Fitting a nanobody to an Imm33-like domain-containing protein

How does a binder grip a surface where oily and charged groups lie side by side? The site on this Imm33-like domain-containing protein mixes aromatic rings, isoleucine and proline with acids, histidines and an arginine. Covering the nonpolar parts is favorable, but any polar group stripped of water needs a new partner.

The target sequence, possibly one domain of the protein, is: MNERQRLICERYDLAPQAPEPMIALATGSLAQSPIYGTRVELPENGTISWFIHCGEHSTAVDFYQPLCTEHLLELLPEVIDYLYLPSGTRFIIDRDGHEDVWQDPE

The starting nanobody is: QVQLVESGGGLVQAGDSLRVSCAGSGFVFSYYIMGWFRQAPGKEREFVASINRGGSTNYADSVRGRFTISRDNAESMMYLQMNSLKPEDTAVYYCAAARPGSRGGLEEGYVPYWGQGTQVTVSS

Residues are numbered sequentially along each chain, not by an antibody scheme, and the nanobody's binding loops are CDR1, CDR2 and CDR3. All structures and binding outcomes here are computed predictions, not measurements. Every edit is to the binder, and each mutant is made from, and compared with, the best design so far.

What does Tyr31His do in CDR1? Result: it is predicted to be strongly deleterious. Tyr31 rests against the target's Pro34, Ile92, Asp94 and His98, hydrogen-bonds to Asp94, and makes a backbone hydrogen bond to Tyr36. The mutant has no reliable docked structure, so its contacts are unknown. Histidine is shorter and more polar, and probably cannot both cover this patch and reach the acid.

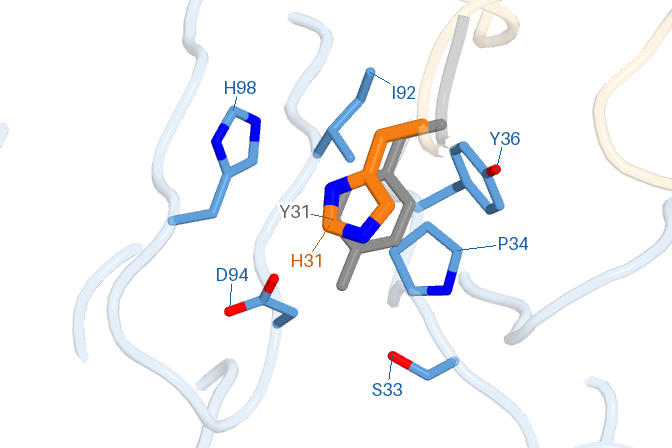
Tyr31His beside target Pro34, Tyr36, Ile92, Asp94 and His98, with the old side chain gray, the new one orange and target residues blue. These views use one predicted model apiece and draw its polar contacts as dashes; a bond that most other predictions lack is treated as absent in the text.

How does Val28Ser with Tyr32His fare, both in CDR1? Result: the mutant is predicted to bind much more weakly. Val28 leans on the target's His98, while Tyr32 lies against Ile92 and His98 and hydrogen-bonds to His98 and Asp100. Both edits remove nonpolar surface, but with no dependable model of the complex, neither can be singled out.

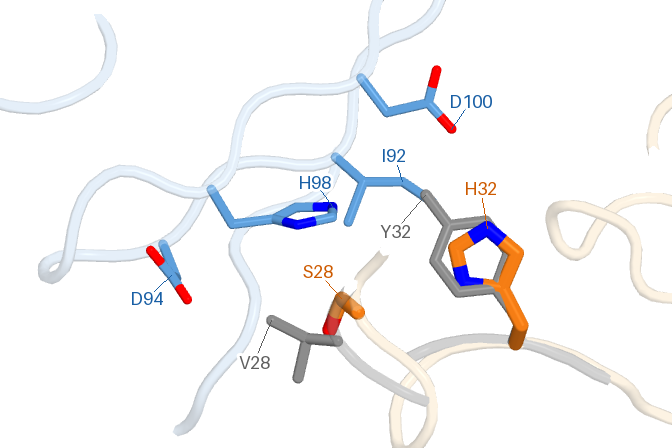
Val28Ser and Tyr32His, overlaid on the earlier pose, near target Ile92, Asp94, His98 and Asp100.

What about Tyr32Leu alone? Result: a large loss of binding is predicted. Leucine could in principle cover the target's Ile92, but it has no hydroxyl to offer His98 or Asp100. No convincing complex emerges, which suggests that greasiness alone is insufficient here.

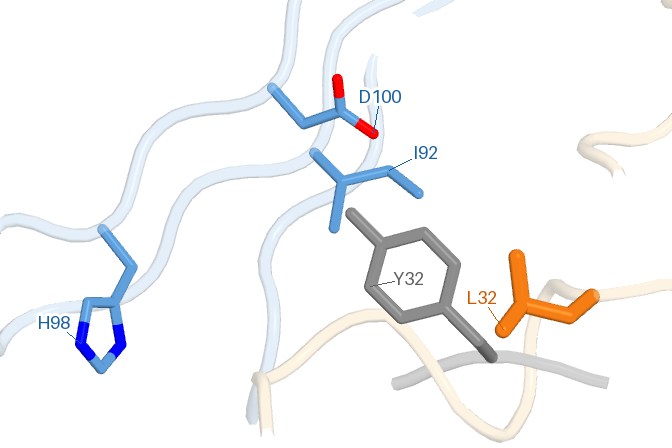
Tyr32Leu with target Ile92, His98 and Asp100.

Suppose Tyr31Leu and Tyr32Ser come together? Result: the pair is predicted to be highly deleterious. Both rings that cover the target's Ile92 and His98 are gone, and the binder's placement becomes uncertain. Serine keeps a hydroxyl, though probably too near the backbone to stand in for tyrosine's.

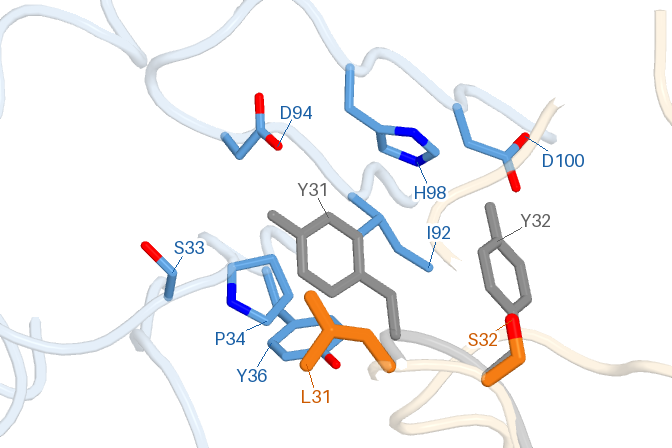
Tyr31Leu and Tyr32Ser, overlaid on the earlier pose, near target Pro34, Ile92, Asp94, His98 and Asp100.

What follows from Tyr31Arg plus Tyr113Phe, in CDR3? Result: predicted binding is far weaker. Arginine might pair with the target's Asp94, but it replaces a ring seated against Pro34 and Ile92 with a flexible, charged chain. Tyr113 only grazes Asp100, making position 31 the likelier cause, although this mutant has no trustworthy structure and does not separate the edits.

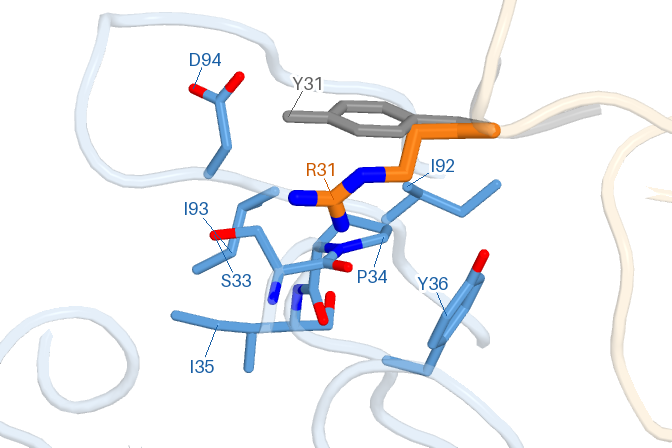
Tyr31Arg, overlaid on the earlier pose, near target Pro34, Tyr36, Ile92 and Asp94.

How does the binder respond to Tyr32Gln with Arg53Met, in CDR2? Result: this combination is predicted to be strongly deleterious. Arg53 lies against the target's Tyr36, hydrogen-bonds to it and forms a salt bridge with Glu56. Methionine keeps a long chain but no charge, while glutamine gives up the ring beside Ile92. Either could explain why no clear binding mode remains.

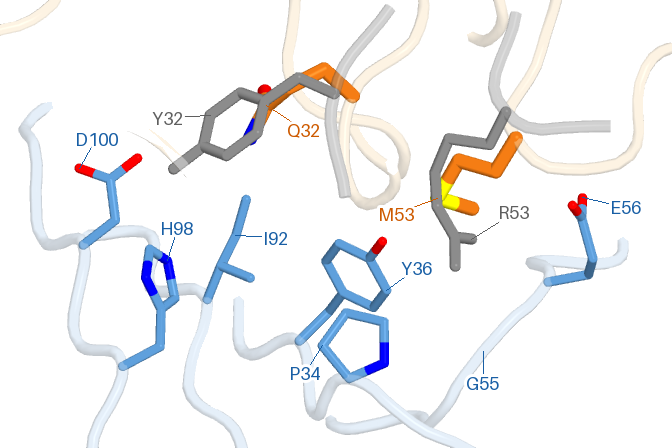
Tyr32Gln and Arg53Met with target Tyr36, Glu56, Ile92, His98 and Asp100.

And Val28Phe together with Tyr110Arg, in CDR3? Result: the mutant is predicted to bind far more weakly, with no reliable docking. Phenylalanine adds bulk where valine meets the target's His98. Arginine removes the ring that touches Pro105 and may bring positive charge toward Arg90. Crowding and repulsion are both plausible, and neither is established.

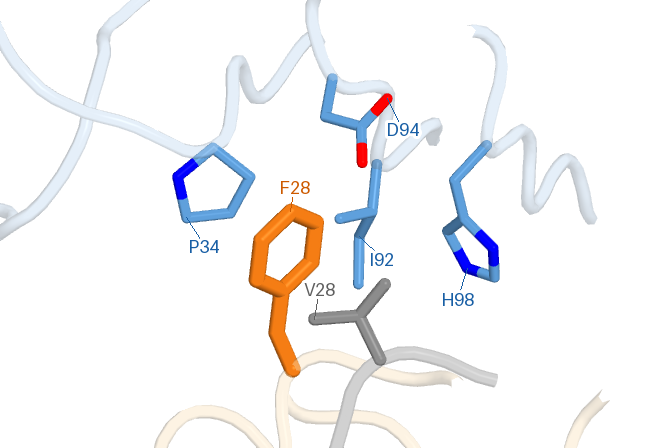
Val28Phe with target Pro34, Ile92, Asp94 and His98.

Where does Tyr32Met lead? Result: it is predicted to be severely deleterious, leaving the complex poorly defined. Methionine can adapt its shape more freely than leucine, yet it too lacks a flat ring and a hydroxyl for the target's His98 and Asp100. Flexibility apparently does not compensate.

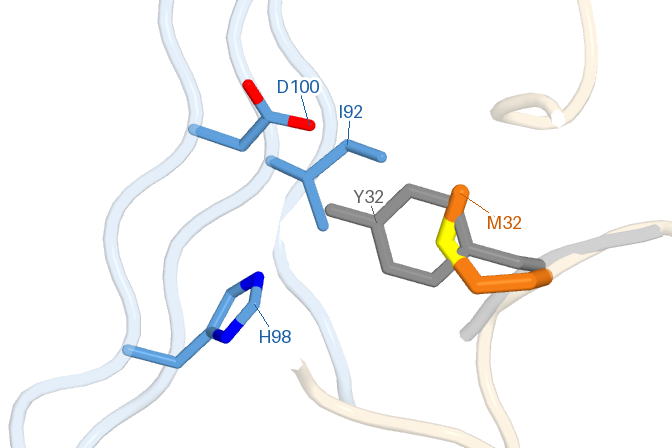
Tyr32Met, overlaid on the earlier pose, near target Ile92, His98 and Asp100.

What happens with Tyr31Met and Arg53Asn? Result: binding is predicted to weaken greatly. Methionine cannot reproduce tyrosine's hydrogen bond to the target's Asp94, and short, neutral asparagine cannot form a salt bridge with Glu56. No credible complex is available to show which matters more.

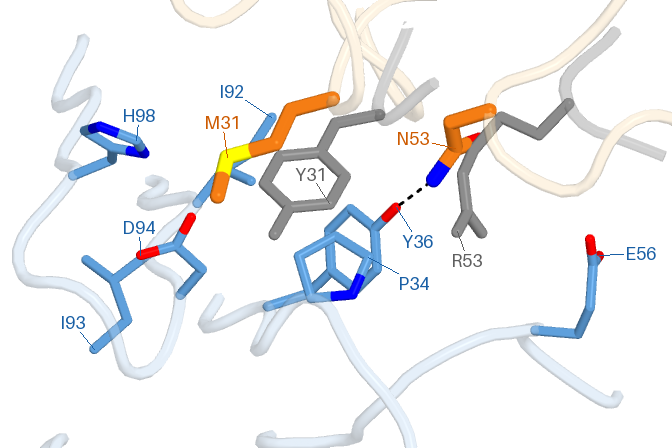
Tyr31Met and Arg53Asn with target Pro34, Tyr36, Glu56, Ile92 and Asp94.

What does Tyr31Leu do by itself? Result: it is predicted to be strongly deleterious even with Tyr32 intact. Again the binder finds no definite seat. Leucine suits the target's Pro34 and Ile92 chemically, but its branched shape differs from a ring and it offers Asp94 no partner.

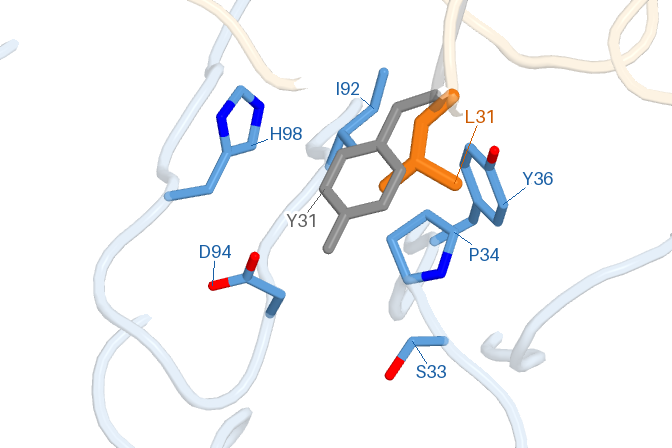
Tyr31Leu, overlaid on the earlier pose, near target Pro34, Tyr36, Ile92 and Asp94.

How about Tyr32His with Gly101Phe, in CDR3? Result: much weaker binding is predicted. Gly101 hydrogen-bonds through its backbone to the target's Arg90, and a bulky side chain could distort that stretch of loop. Histidine also shortens the reach from position 32 toward Asp100. The docking is too uncertain to apportion the loss.

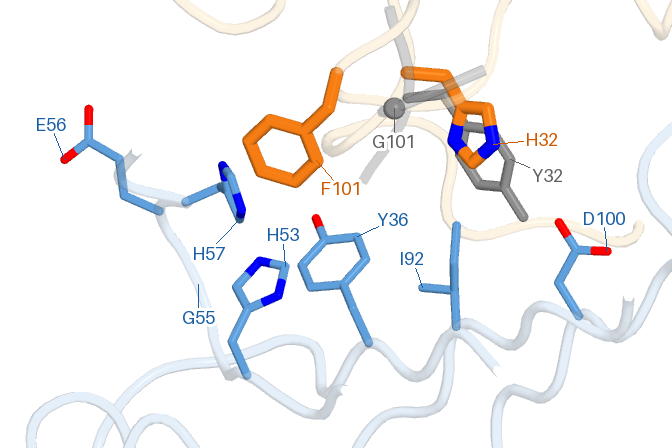
Tyr32His and Gly101Phe with target Tyr36, His53, Glu56, His57, Ile92 and Asp100.

What is the effect of Tyr31Gln? Result: it is predicted to be deleterious, though less drastically than the earlier edits here. Glutamine still touches the target's Pro34 and hydrogen-bonds to Tyr36, but loses Ile92, Asp94 and His98. The binder shifts: Val28 and Tyr32 leave His98, Val28 and Pro100 meet Ile92, and Tyr32 settles against Asp100. These new contacts do not appear to repay the loss, and the starting nanobody remains the best design so far.

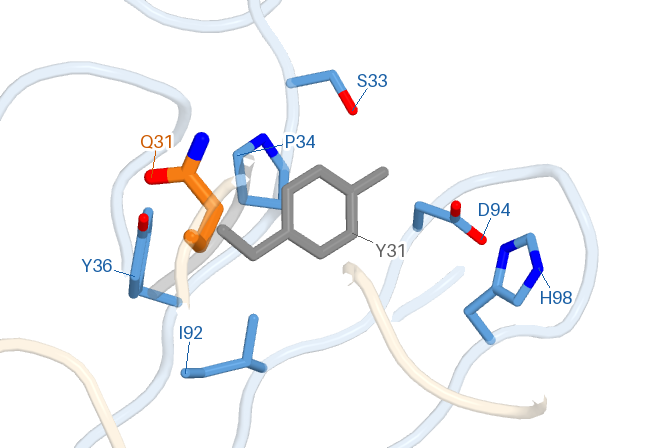
Tyr31Gln with target Pro34, Tyr36, Ile92, Asp94 and His98.

What does Pro112Phe do in CDR3? Result: the mutant is predicted to bind much more tightly, and becomes the best design so far. Neither proline nor phenylalanine makes a steady contact with the target. Elsewhere, the binder's Tyr110 now rests against and hydrogen-bonds to the target's Asp104, and Arg53 nestles against Glu56. Replacing proline may let the loop settle differently, but the contacts do not reveal the mechanism.

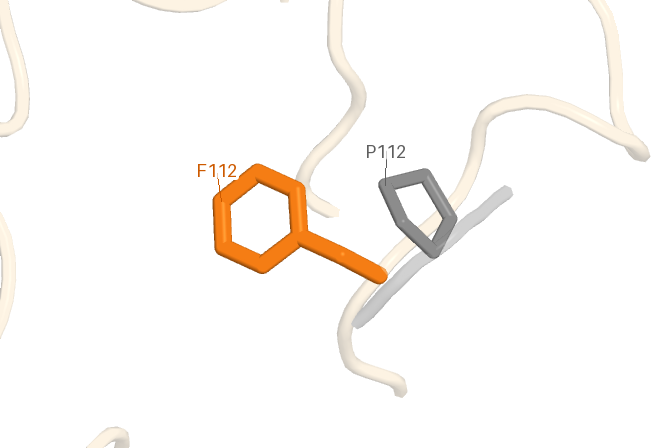
Pro112Phe, with no target residue close enough to be drawn.

With Phe112 in place, what does Tyr31Arg do alone? Result: it is predicted to be highly deleterious, and no dependable complex forms in the model. This time Tyr113 is unchanged, so the arginine is enough to cause the loss. A possible charge pair with the target's Asp94 seems a poor exchange for a ring against Pro34 and Ile92.

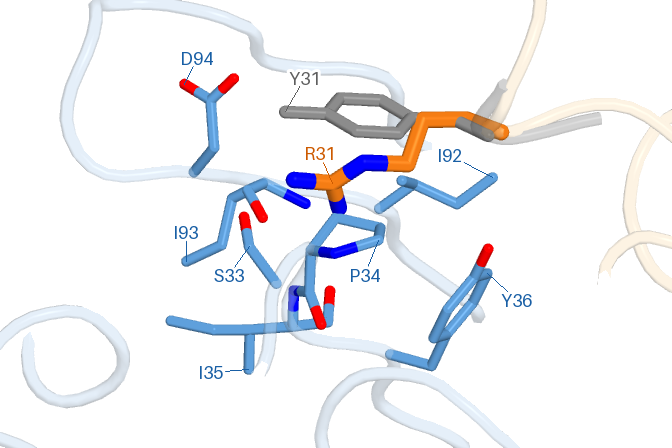
Tyr31Arg, overlaid on the preceding design's pose, near target Pro34, Tyr36, Ile92 and Asp94.

How does Arg99Val fare in CDR3? Result: predicted binding falls sharply. Arg99 forms a salt bridge with the target's Asp100 and lies against Trp102. Valine has neither the charge nor the reach, which probably explains why the binder can no longer be placed with assurance.

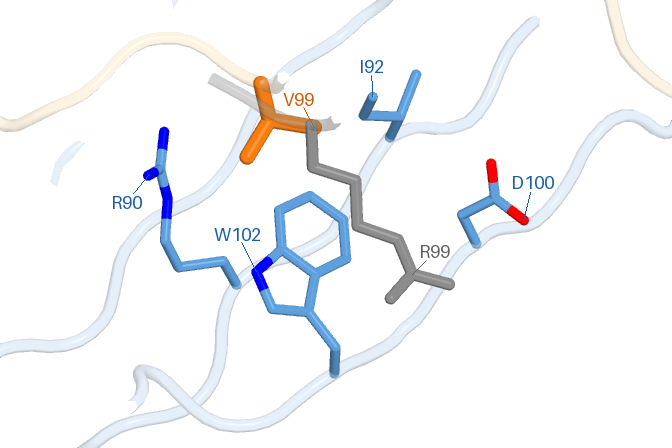
Arg99Val with target Arg90, Ile92, Asp100 and Trp102.

What comes of Gly101Asn with Ser102Tyr, both in CDR3? Result: the pair is predicted to be beneficial and is carried forward. By this stage Gly101 and Ser102 only brush the target's Arg90, and Asn101 does likewise. Tyr102, however, lies against His53 and His57, whose flat rings suit an aromatic partner. The binder's Tyr110 loses its close fit against Asp104 but keeps the hydrogen bond. The new ring is the likelier source of the gain, though neither edit is tested alone.

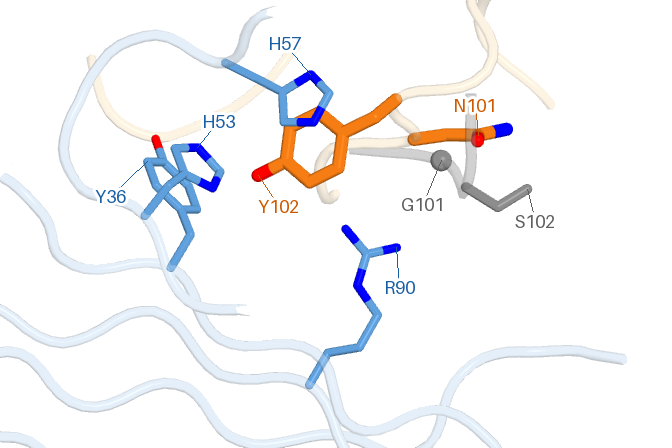
Gly101Asn and Ser102Tyr, with the old binder overlaid on the new pose, near target Tyr36, His53, His57 and Arg90.

What if Tyr31Arg is combined with Tyr32Trp? Result: the mutant is predicted to bind much more weakly and has no well-defined pose. Tryptophan offers the target's Ile92 and His98 a larger ring but lacks tyrosine's hydroxyl. Since Tyr31Arg is already damaging in prediction, this says little about tryptophan itself.

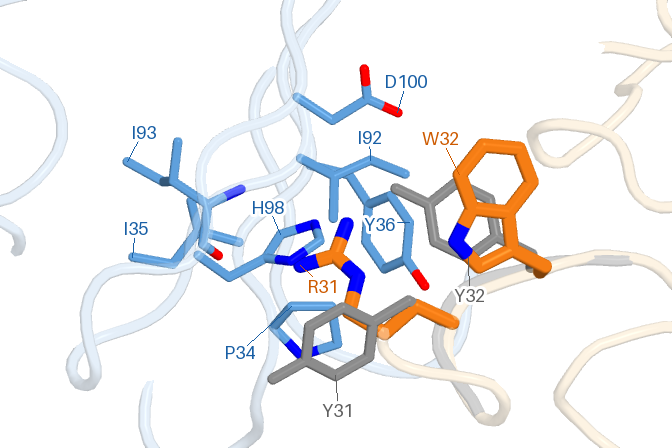
Tyr31Arg and Tyr32Trp, overlaid on the earlier pose, near target Pro34, Tyr36, Ile92, His98 and Asp100.

What do Val28Arg and Tyr110Trp do together? Result: tighter binding is predicted, and both join the best design so far. Arg28 keeps valine's contact with the target's His98 and adds a salt bridge to Asp94, here with Tyr31 still in place. Trp110 gives up the hydrogen bond to Asp104 but spreads across Arg90, Trp102, Asp104 and Pro105, a surface that seems to suit a broad ring. Either edit, or both, may supply the gain.

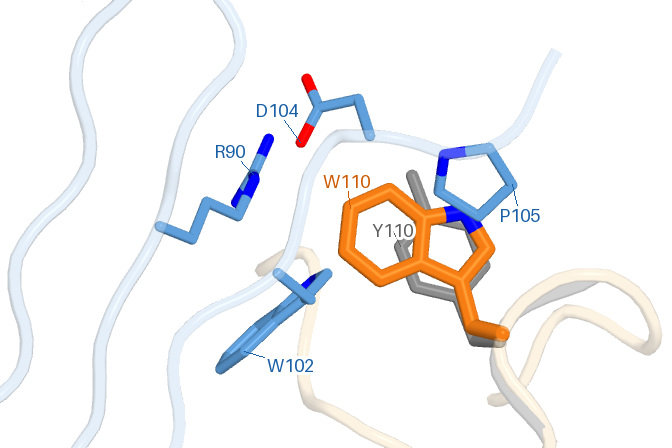
Tyr110Trp with target Arg90, Trp102, Asp104 and Pro105.

How does Ser30Met with Tyr32Trp fare in CDR1? Result: it is predicted to be strongly deleterious, with no reliable complex. Ser30 only skims the target's Tyr36, whereas Tyr32 hydrogen-bonds to His98 and Asp100. Tryptophan's bulk and missing hydroxyl are the natural suspects, but crowding by methionine cannot be excluded.

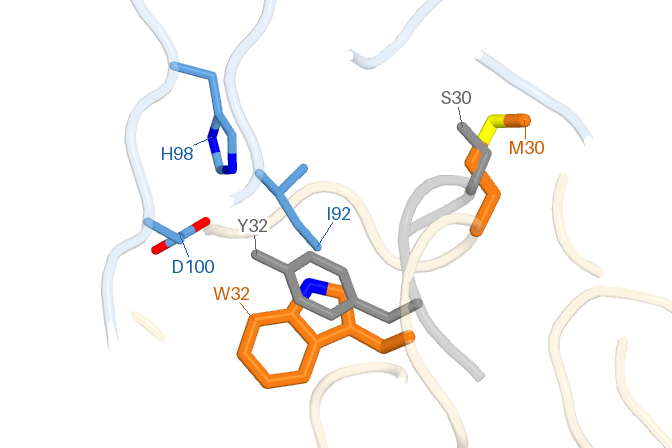
Ser30Met and Tyr32Trp with target Ile92, His98 and Asp100.

The best design overall therefore carries Val28Arg, Gly101Asn, Ser102Tyr, Tyr110Trp and Pro112Phe. Its interface is modelled with confidence, and it is predicted to bind far more tightly than the starting nanobody.

Its sequence is: QVQLVESGGGLVQAGDSLRVSCAGSGFRFSYYIMGWFRQAPGKEREFVASINRGGSTNYADSVRGRFTISRDNAESMMYLQMNSLKPEDTAVYYCAAARPNYRGGLEEGWVFYWGQGTQVTVSS

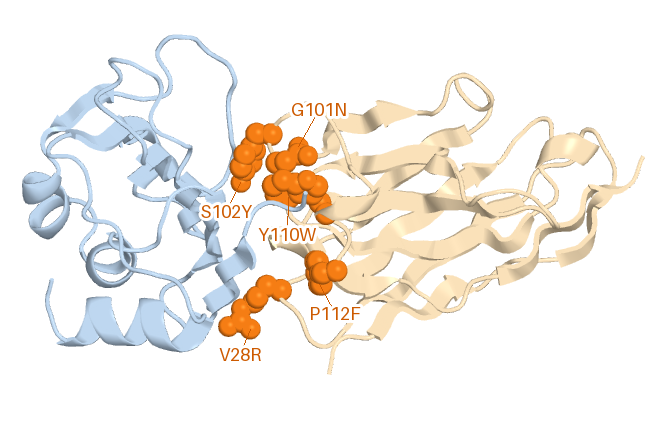
The whole final complex, with the target pale blue, the binder pale orange and the side chains that differ from the start as orange spheres.

So what does this target want? The predictions favor tyrosines at binder positions 31 and 32, whose rings cover the target's Ile92 and His98 while hydrogen-bonding to Asp94 and Asp100, respectively. They favor arginine at 99, against Asp100 and Trp102. Arginine at 53, against Tyr36 and Glu56, also looks worth keeping, although it is only ever changed alongside a tyrosine.

Around that core, the predictions favor phenylalanine at 112, away from the target, and, on the evidence of paired edits, arginine at 28 for Asp94, tyrosine at 102 for His53 and His57, and tryptophan at 110 for the surface around Trp102 and Pro105. The binder's Arg103 sits near the target's Arg90, a possible repulsion that remains untested.

What they disfavor is shortening and neutralizing Arg99, or trading either central tyrosine for a side chain that offers only nonpolar surface or only polar groups, since this site appears to need both from the same residue.